Our target was a DUF2203 domain-containing protein from Archaea, possibly one domain of it: MEYPLYYTIEEAETLLPRVEEKIQRLRKIHKALEFLSSINIENEADNPDVDLIITRLNMKYYKRVYLYHKYLTELLTMGVIIKDIRLGIVDFYAKYEGRSIHLCWRIGEKEIKYWHEINEGFVGRQPIDILHQKHTL

We started from this 85-residue minibinder: DEEEFDDELDEELREMFENMDEEEYEQFRKMLDNFDEDSMRISFSSEGDDGSSSEVTISANFGDLGFSLSEIKSFALLLLSLVKP

Folding the sequences together gives this model.
Amino acid sequence: MEYPLYYTIEEAETLLPRVEEKIQRLRKIHKALEFLSSINIENEADNPDVDLIITRLNMKYYKRVYLYHKYLTELLTMGVIIKDIRLGIVDFYAKYEGRSIHLCWRIGEKEIKYWHEINEGFVGRQPIDILHQKHTL
Amino acid sequence: DEEEFDDELDEELREMFENMDEEEYEQFRKMLDNFDEDSMRISFSSEGDDGSSSEVTISANFGDLGFSLSEIKSFALLLLSLVKP
Repeated sequence: MEYPLYYTIEEAETLLPRVEEKIQRLRKIHKALEFLSSINIENEADNPDVDLIITRLNMKYYKRVYLYHKYLTELLTMGVIIKDIRLGIVDFYAKYEGRSIHLCWRIGEKEIKYWHEINEGFVGRQPIDILHQKHTL
Repeated sequence: DEEEFDDELDEELREMFENMDEEEYEQFRKMLDNFDEDSMRISFSSEGDDGSSSEVTISANFGDLGFSLSEIKSFALLLLSLVKP
């Protein structure tokens, strides 16, 4: 399995169904981590049952942290960067006229329509159409 | 919905669901029937070292919209798994 170091728009669009599946899996784990972090245990006396519950909670939490980073590594190996897990925003490494840019995609968008400079983010993204425009003199 | 459990984490919870005894299933059903969309809870009585009885409450608050039924079931199983041996 071989992934380009830098994507054309067409290559990134071909990969989108796989990227969307993987990001949804990561978002699912992220939701579980938020759920586990929200757990409150009341009436905590010196009680072995409570100690066991706390230990089990930590086990479930850290197993999910491990799996989150495992799946994150898979995306990074594909050249895909998660910019915001809750909003489902990812970037693809790309080049335009010899310089590095990021193609920008959010869950719910059907195609790659936006890009930004490496030092910008989702807020600063611009339409791909600008990259394809010809100069008129 | 009854979407399959489709990864290592879902397999863990599938085994929990399939191996529930009657008491565990009743607690699971209660959590789903009494689900307040922003929270889940389970309570049980525990005895302290001095022989006194105390209620232990485990609660989780999540205010996110759009949880699927599959996610709600998974969270209920995850909570139940904390009190199961």

The site combined a strand edge around target N40 and E42, hydrophobic residues including F35, I39, I53 and L57, and the basic residues K28, K31, R56, K60, K63 and R64. The binder met these with paired strands, its third helix and an acidic first helix. Every structure and outcome here was computed, and none was tested experimentally.

In each trial, substitutions were made in the running best. Substituted residues are always the binder's, and their contact partners the target's.

## Trial 1: A60H/L79V

A60 rested against F35 and I39, and L79 against I39. A60H/L79V seemed to leave predicted affinity much lower. H60 added a hydrogen bond to S38, while V79 traded I39 for F35. Histidine may have crowded the strand, or valine may have been too short.

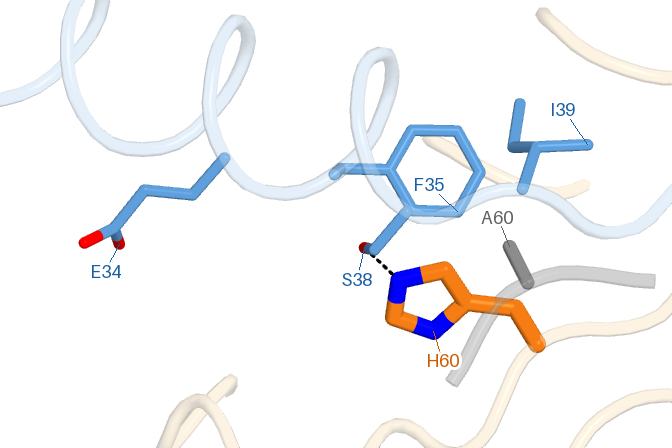
A60H near target F35, S38 and I39, with the old side chain gray, the new one orange and target residues blue. Each close-up shows one of several predicted models, with close polar atoms joined by dashes; the discussion ignores those that don't recur across predictions.

## Trial 2: I58W/L82N

I58 touched I41 and I53. L82 lay against R56, L57 and K60, its backbone hydrogen-bonded to R56. The predicted consequence for complex formation was a large loss. The binder could not be placed reliably, so we can only suspect that tryptophan was too bulky or asparagine too polar.

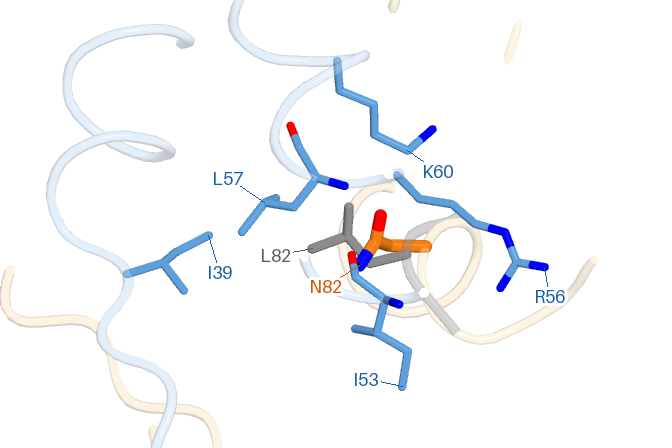
L82N near target R56, L57 and K60.

## Trial 3: L82Y/K84E

Here L82 changed alongside K84, whose backbone also bonded to R56. The modeled complex suggested much looser binding. Y82 retained only K60, and E84 had no lasting partner. The aromatic ring may have fitted poorly where leucine had sat.

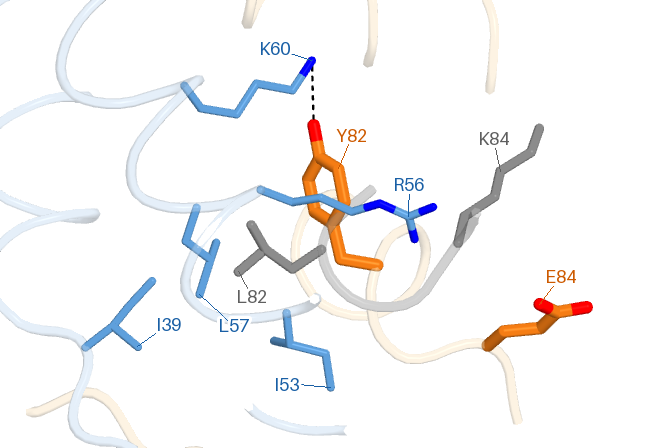
L82Y/K84E near target R56, L57 and K60.

## Trial 4: D10S/A60N

D10 formed a salt bridge with K28, and A60 touched F35 and I39. Predicted affinity came out far lower. S10 lost the bridge, and N60 left both hydrophobic partners to hydrogen-bond with S38. That polar contact probably could not repay the losses.

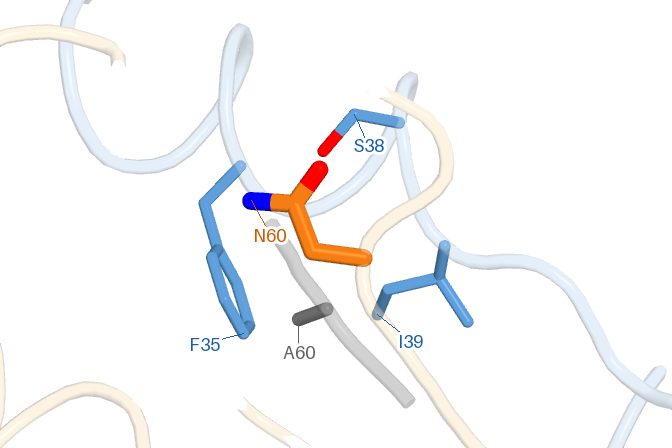
A60N near target F35, S38 and I39.

## Trial 5: M16I/S59T

M16 had no persistent target contact, while S59 paired with N40 through the backbone. The computed consequence was a gain, and M16I/S59T became the running best. Neither position changed partners. Elsewhere, binder E2 reached K22 and F5 reached K70, while L78 lost contacts. Threonine's preference for strands may have helped, but the contacts gave no clear explanation.

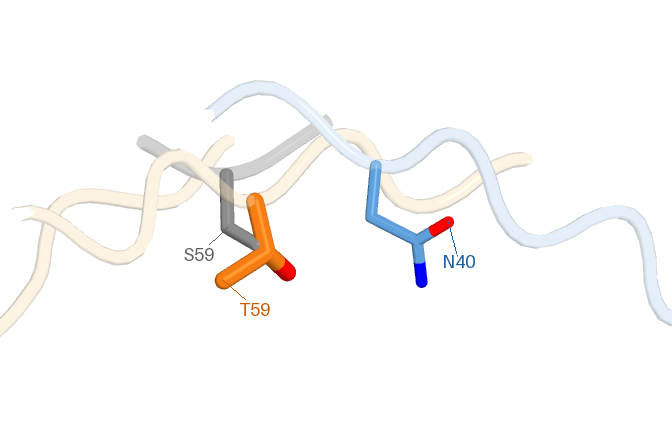
S59T beside target N40.

## Trial 6: F75D/L82V

F75 covered K31, A32 and F35, and L82 still met R56, L57 and K60. The model suggested that F75D/L82V greatly loosened binding. V82 kept leucine's partners, whereas D75 lost K31. The likelier cost was replacing an aromatic ring with a charge against hydrophobic A32 and F35.

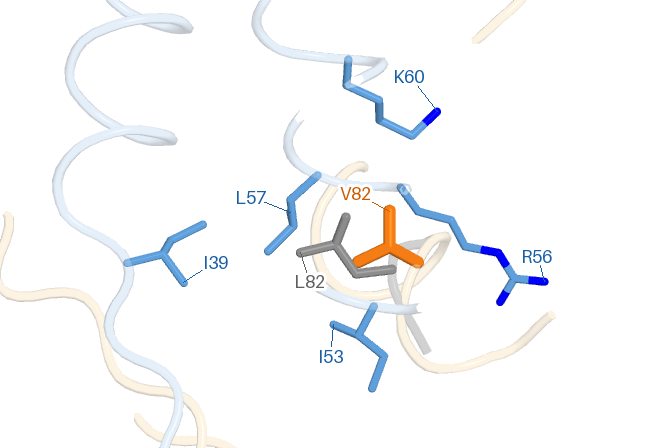
L82V near target R56, L57 and K60.

## Trial 7: L13Y/L82I/V83A

L13 had no regular partner, L82 held its usual place, and V83 only grazed I53 and R56. Together the substitutions raised predicted affinity, and all were carried forward. Y13 hydrogen-bonded to R64, I82 kept L57 and K60 but released R56, and A83 stayed marginal. Binder D7 also gained a salt bridge to K28. Tyrosine's hydroxyl plausibly helped secure the first helix, though no substitution was tested alone.

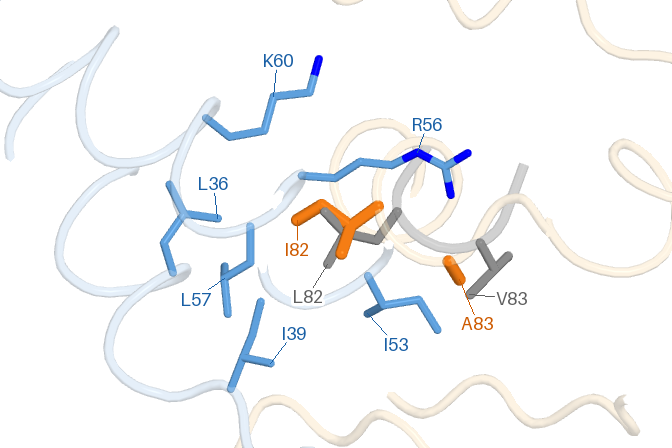
L82I/V83A near target I53, R56, L57 and K60.

## Trial 8: E55H/I82Y

E55 paired backbones with E44, bringing like charges close, and I82 touched L57 and K60. The prediction for complex formation was a steep loss. Yet H55 kept the pairing without the repulsion, and Y82 added L36, I39 and R56. Binder E8, however, lost K70 and Y71. Tyrosine may again have fitted poorly, however much it touched.

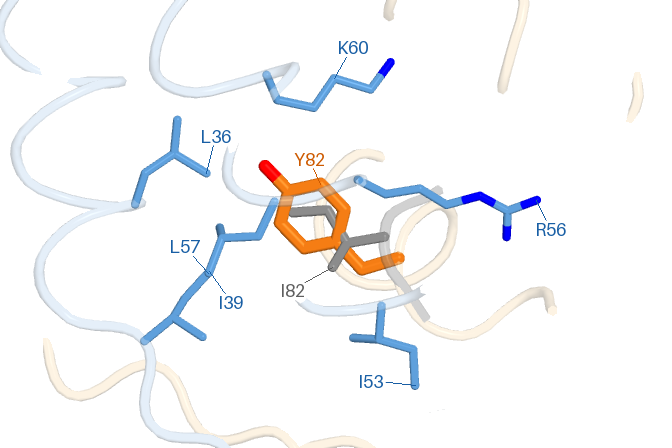
I82Y near target L36, I39, R56, L57 and K60.

## Trial 9: V56I/K73V

V56 sat against N47 and V50, while K73 had no lasting contact. The modeled complex suggested essentially unchanged binding, so the running best stayed. I56 also reached D49 and I53, and V73 found no partner. There was apparently room for another carbon, but little reward.

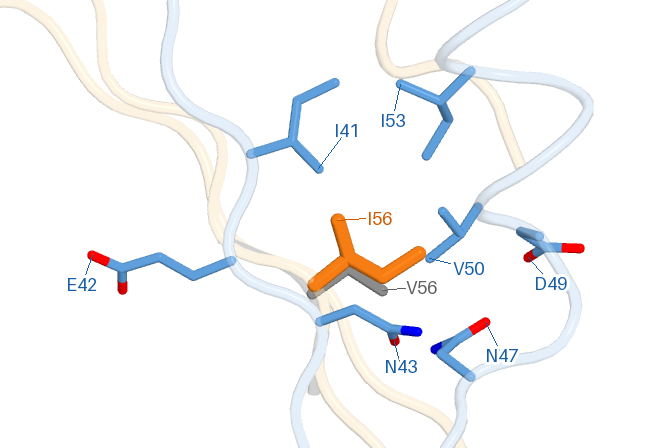
V56I near target N47, D49, V50 and I53.

## Trial 10: D64G/P85Q

D64 lay in a loop without a target partner, and P85 brushed R56. Predicted affinity stayed about where it was. G64 remained unengaged and Q85 skimmed D49 and I53, so both positions were probably too peripheral to matter much.

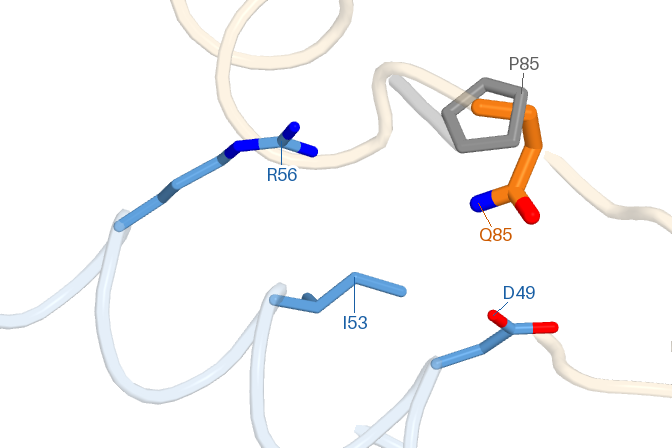
P85Q near target D49, I53 and R56.

## Trial 11: F5I/Y25R/S54T

Neither F5 nor Y25 held a contact in the running best, while S54 hydrogen-bonded to N47. The computed consequence was no real difference. I5 and R25 stayed free of the target, and T54 kept the bond, presumably because threonine also carries a hydroxyl.

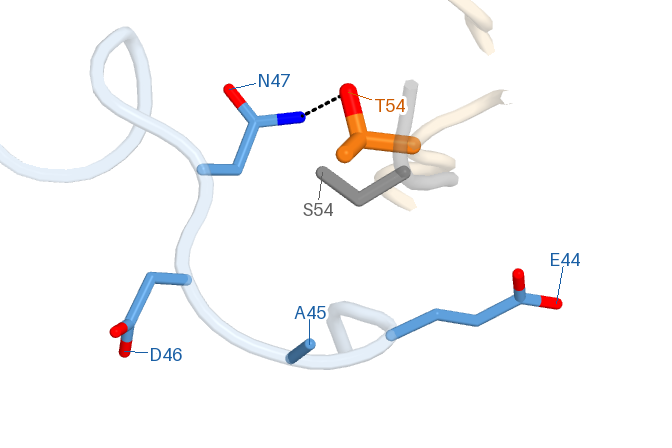
S54T near target D46 and N47.

## Trial 12: D7E/E12W

D7 bridged to K28, and E12 to K60, K63 and R64. The model suggested that D7E/E12W sharply loosened binding. E7 lost K28 despite keeping its charge, and W12 merely lay against K60. Binder E8 lost its partners too. Removing the acid from that basic cluster probably unsettled the first helix.

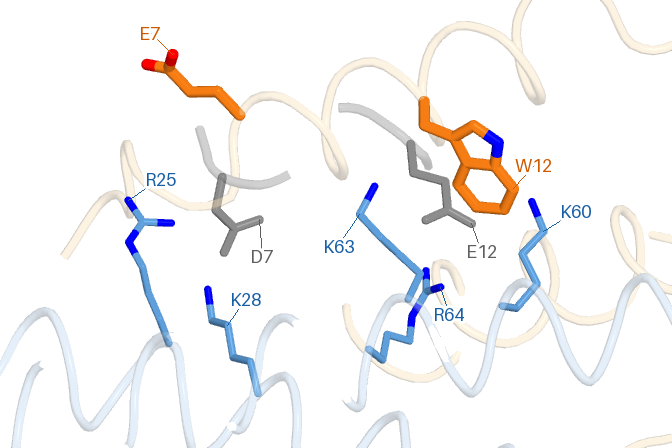
D7E/E12W near target K28, K60, K63 and R64.

## Trial 13: E47K/D49S/S81D

Binder E47 and D49 had no regular partners, and S81 lightly touched R56 and K60. These substitutions seemed to leave predicted affinity about level. K47 and S49 stayed unengaged, while D81 formed a salt bridge with K60. Perhaps that bridge was worth little, or was offset by binder L78 losing F35.

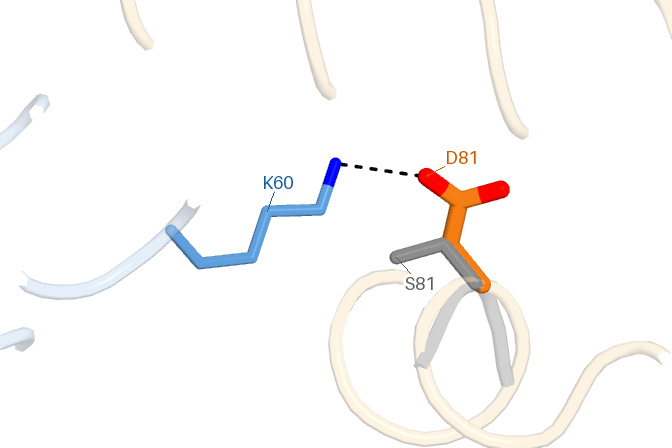
S81D beside target K60.

## Trial 14: E18R/D64G

Neither E18 nor D64 made a sustained target contact. The predicted effect on complex formation was negligible. R18 and G64 made none either, which probably explains why even a charge reversal was tolerated.

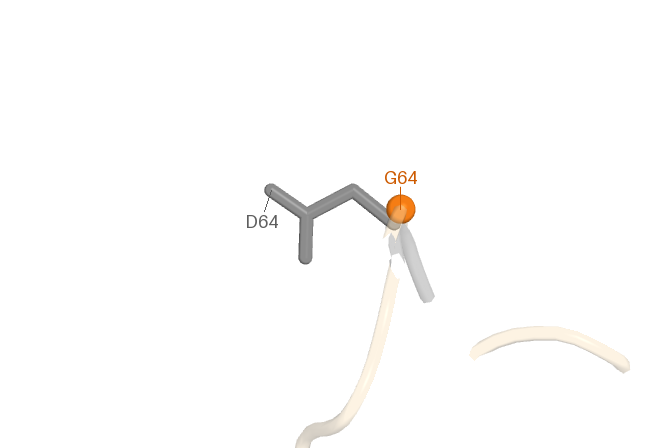
D64G, with no target residue close enough to be drawn.

## Trial 15: E55K/A60H/L65W

E55 paired with E44, A60 touched F35, and L65 touched E34. The modeled complex suggested looser binding. K55 offered E44 an opposite charge but lost the backbone pairing. H60 again bonded to S38, and W65 spread across H30, K31, E34 and R86. Disturbed strand pairing, or binder D7 and E8 losing their salt bridges, may have outweighed those additions.

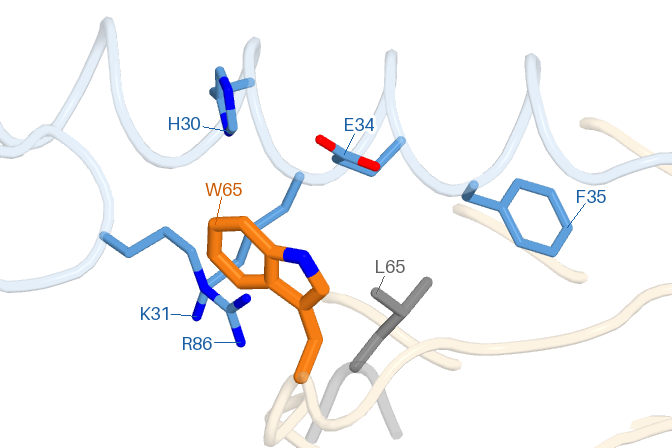
L65W near target H30, K31, E34 and R86.

## Trial 16: E8A/T57H/P85D

E8 touched L67, bridged to K70 and hydrogen-bonded to Y71. T57 paired backbones with E42, and P85 brushed R56. Predicted affinity hardly moved. A8 kept only L67, H57 preserved the pairing, and D85 remained marginal. The polar contacts of E8 therefore looked dispensable, so their loss in earlier trials may have been just a symptom.

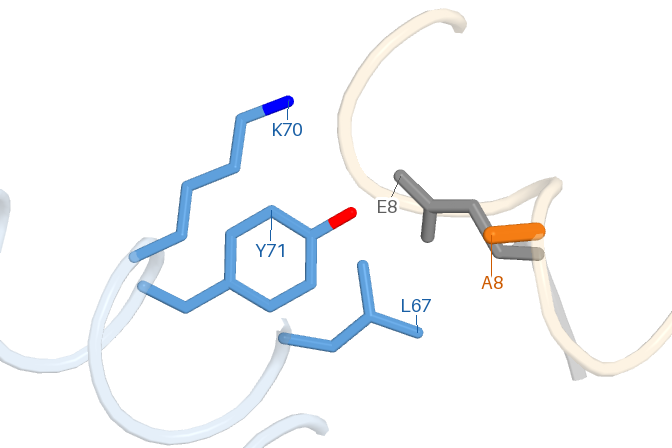
E8A near target L67, K70 and Y71.

## Trial 17: E12L/F44Q/F62M

E12 bridged to K60, K63 and R64, F44 lay against I53, and F62 against F35. The computed consequence was a large loss. L12 only skimmed K60, Q44 left I53 for glancing contacts with N47 and D49, and M62 kept F35. The missing acid was again a likely cause, though lost hydrophobic cover on I53 could have contributed.

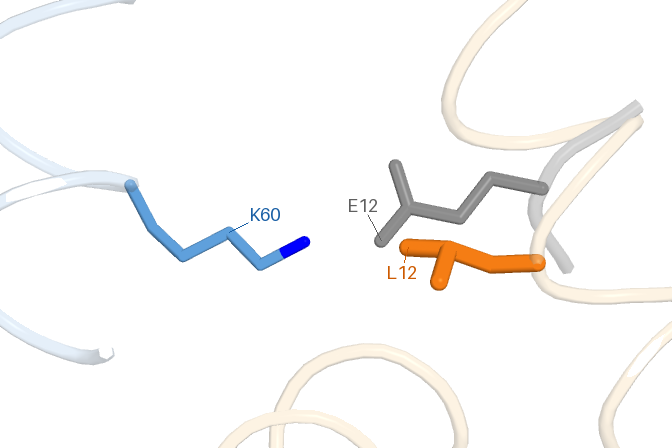
E12L near target K60, with the old binder laid onto the new pose.

## What the target wanted

The overall best came from trial 7 and carried L13Y/M16I/S59T/L82I/V83A. It was predicted to bind far better than the start: DEEEFDDELDEEYREIFENMDEEEYEQFRKMLDNFDEDSMRISFSSEGDDGSSSEVTITANFGDLGFSLSEIKSFALLLLSIAKP

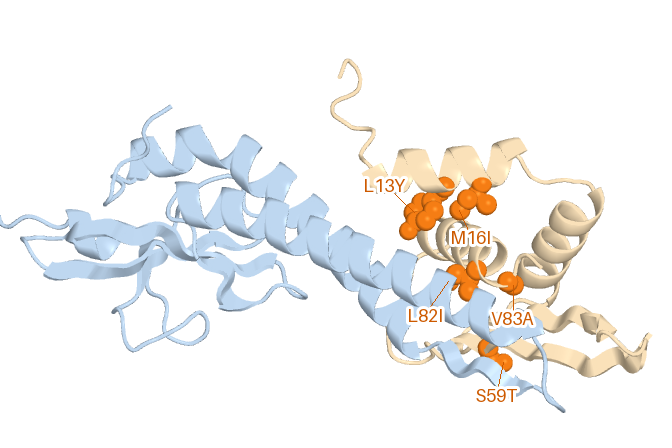
The whole final complex, with the target pale blue, the binder pale orange and side chains differing from the start as orange spheres.

Because substitutions came in groups, the lessons for single positions remain inferences. The predictions favored a binder strand, from 55 to 61, paired with the target's backbone from E44 to S38. Around it they favored hydrophobic side chains: F44 and I58 over I53, and F62, F67 and F75 around F35. Position 60 did best as a small alanine, and position 82 as an aliphatic leucine or isoleucine against L57 and K60.

On the basic surface, the predictions favored glutamate at 12 facing K60, K63 and R64, aspartates at 7 and 10 facing K28, and a tyrosine at 13 bonding to R64. Peripheral positions such as 18, 64 and 85 tolerated change.

They argued against histidine or asparagine at 60, tyrosine or asparagine at 82, a charge at 75, and removing the acid at 12. Extra contacts alone did not reliably improve predicted binding, so the safer course was to preserve the strand pairing, the hydrophobic fit and the salt bridges of E12.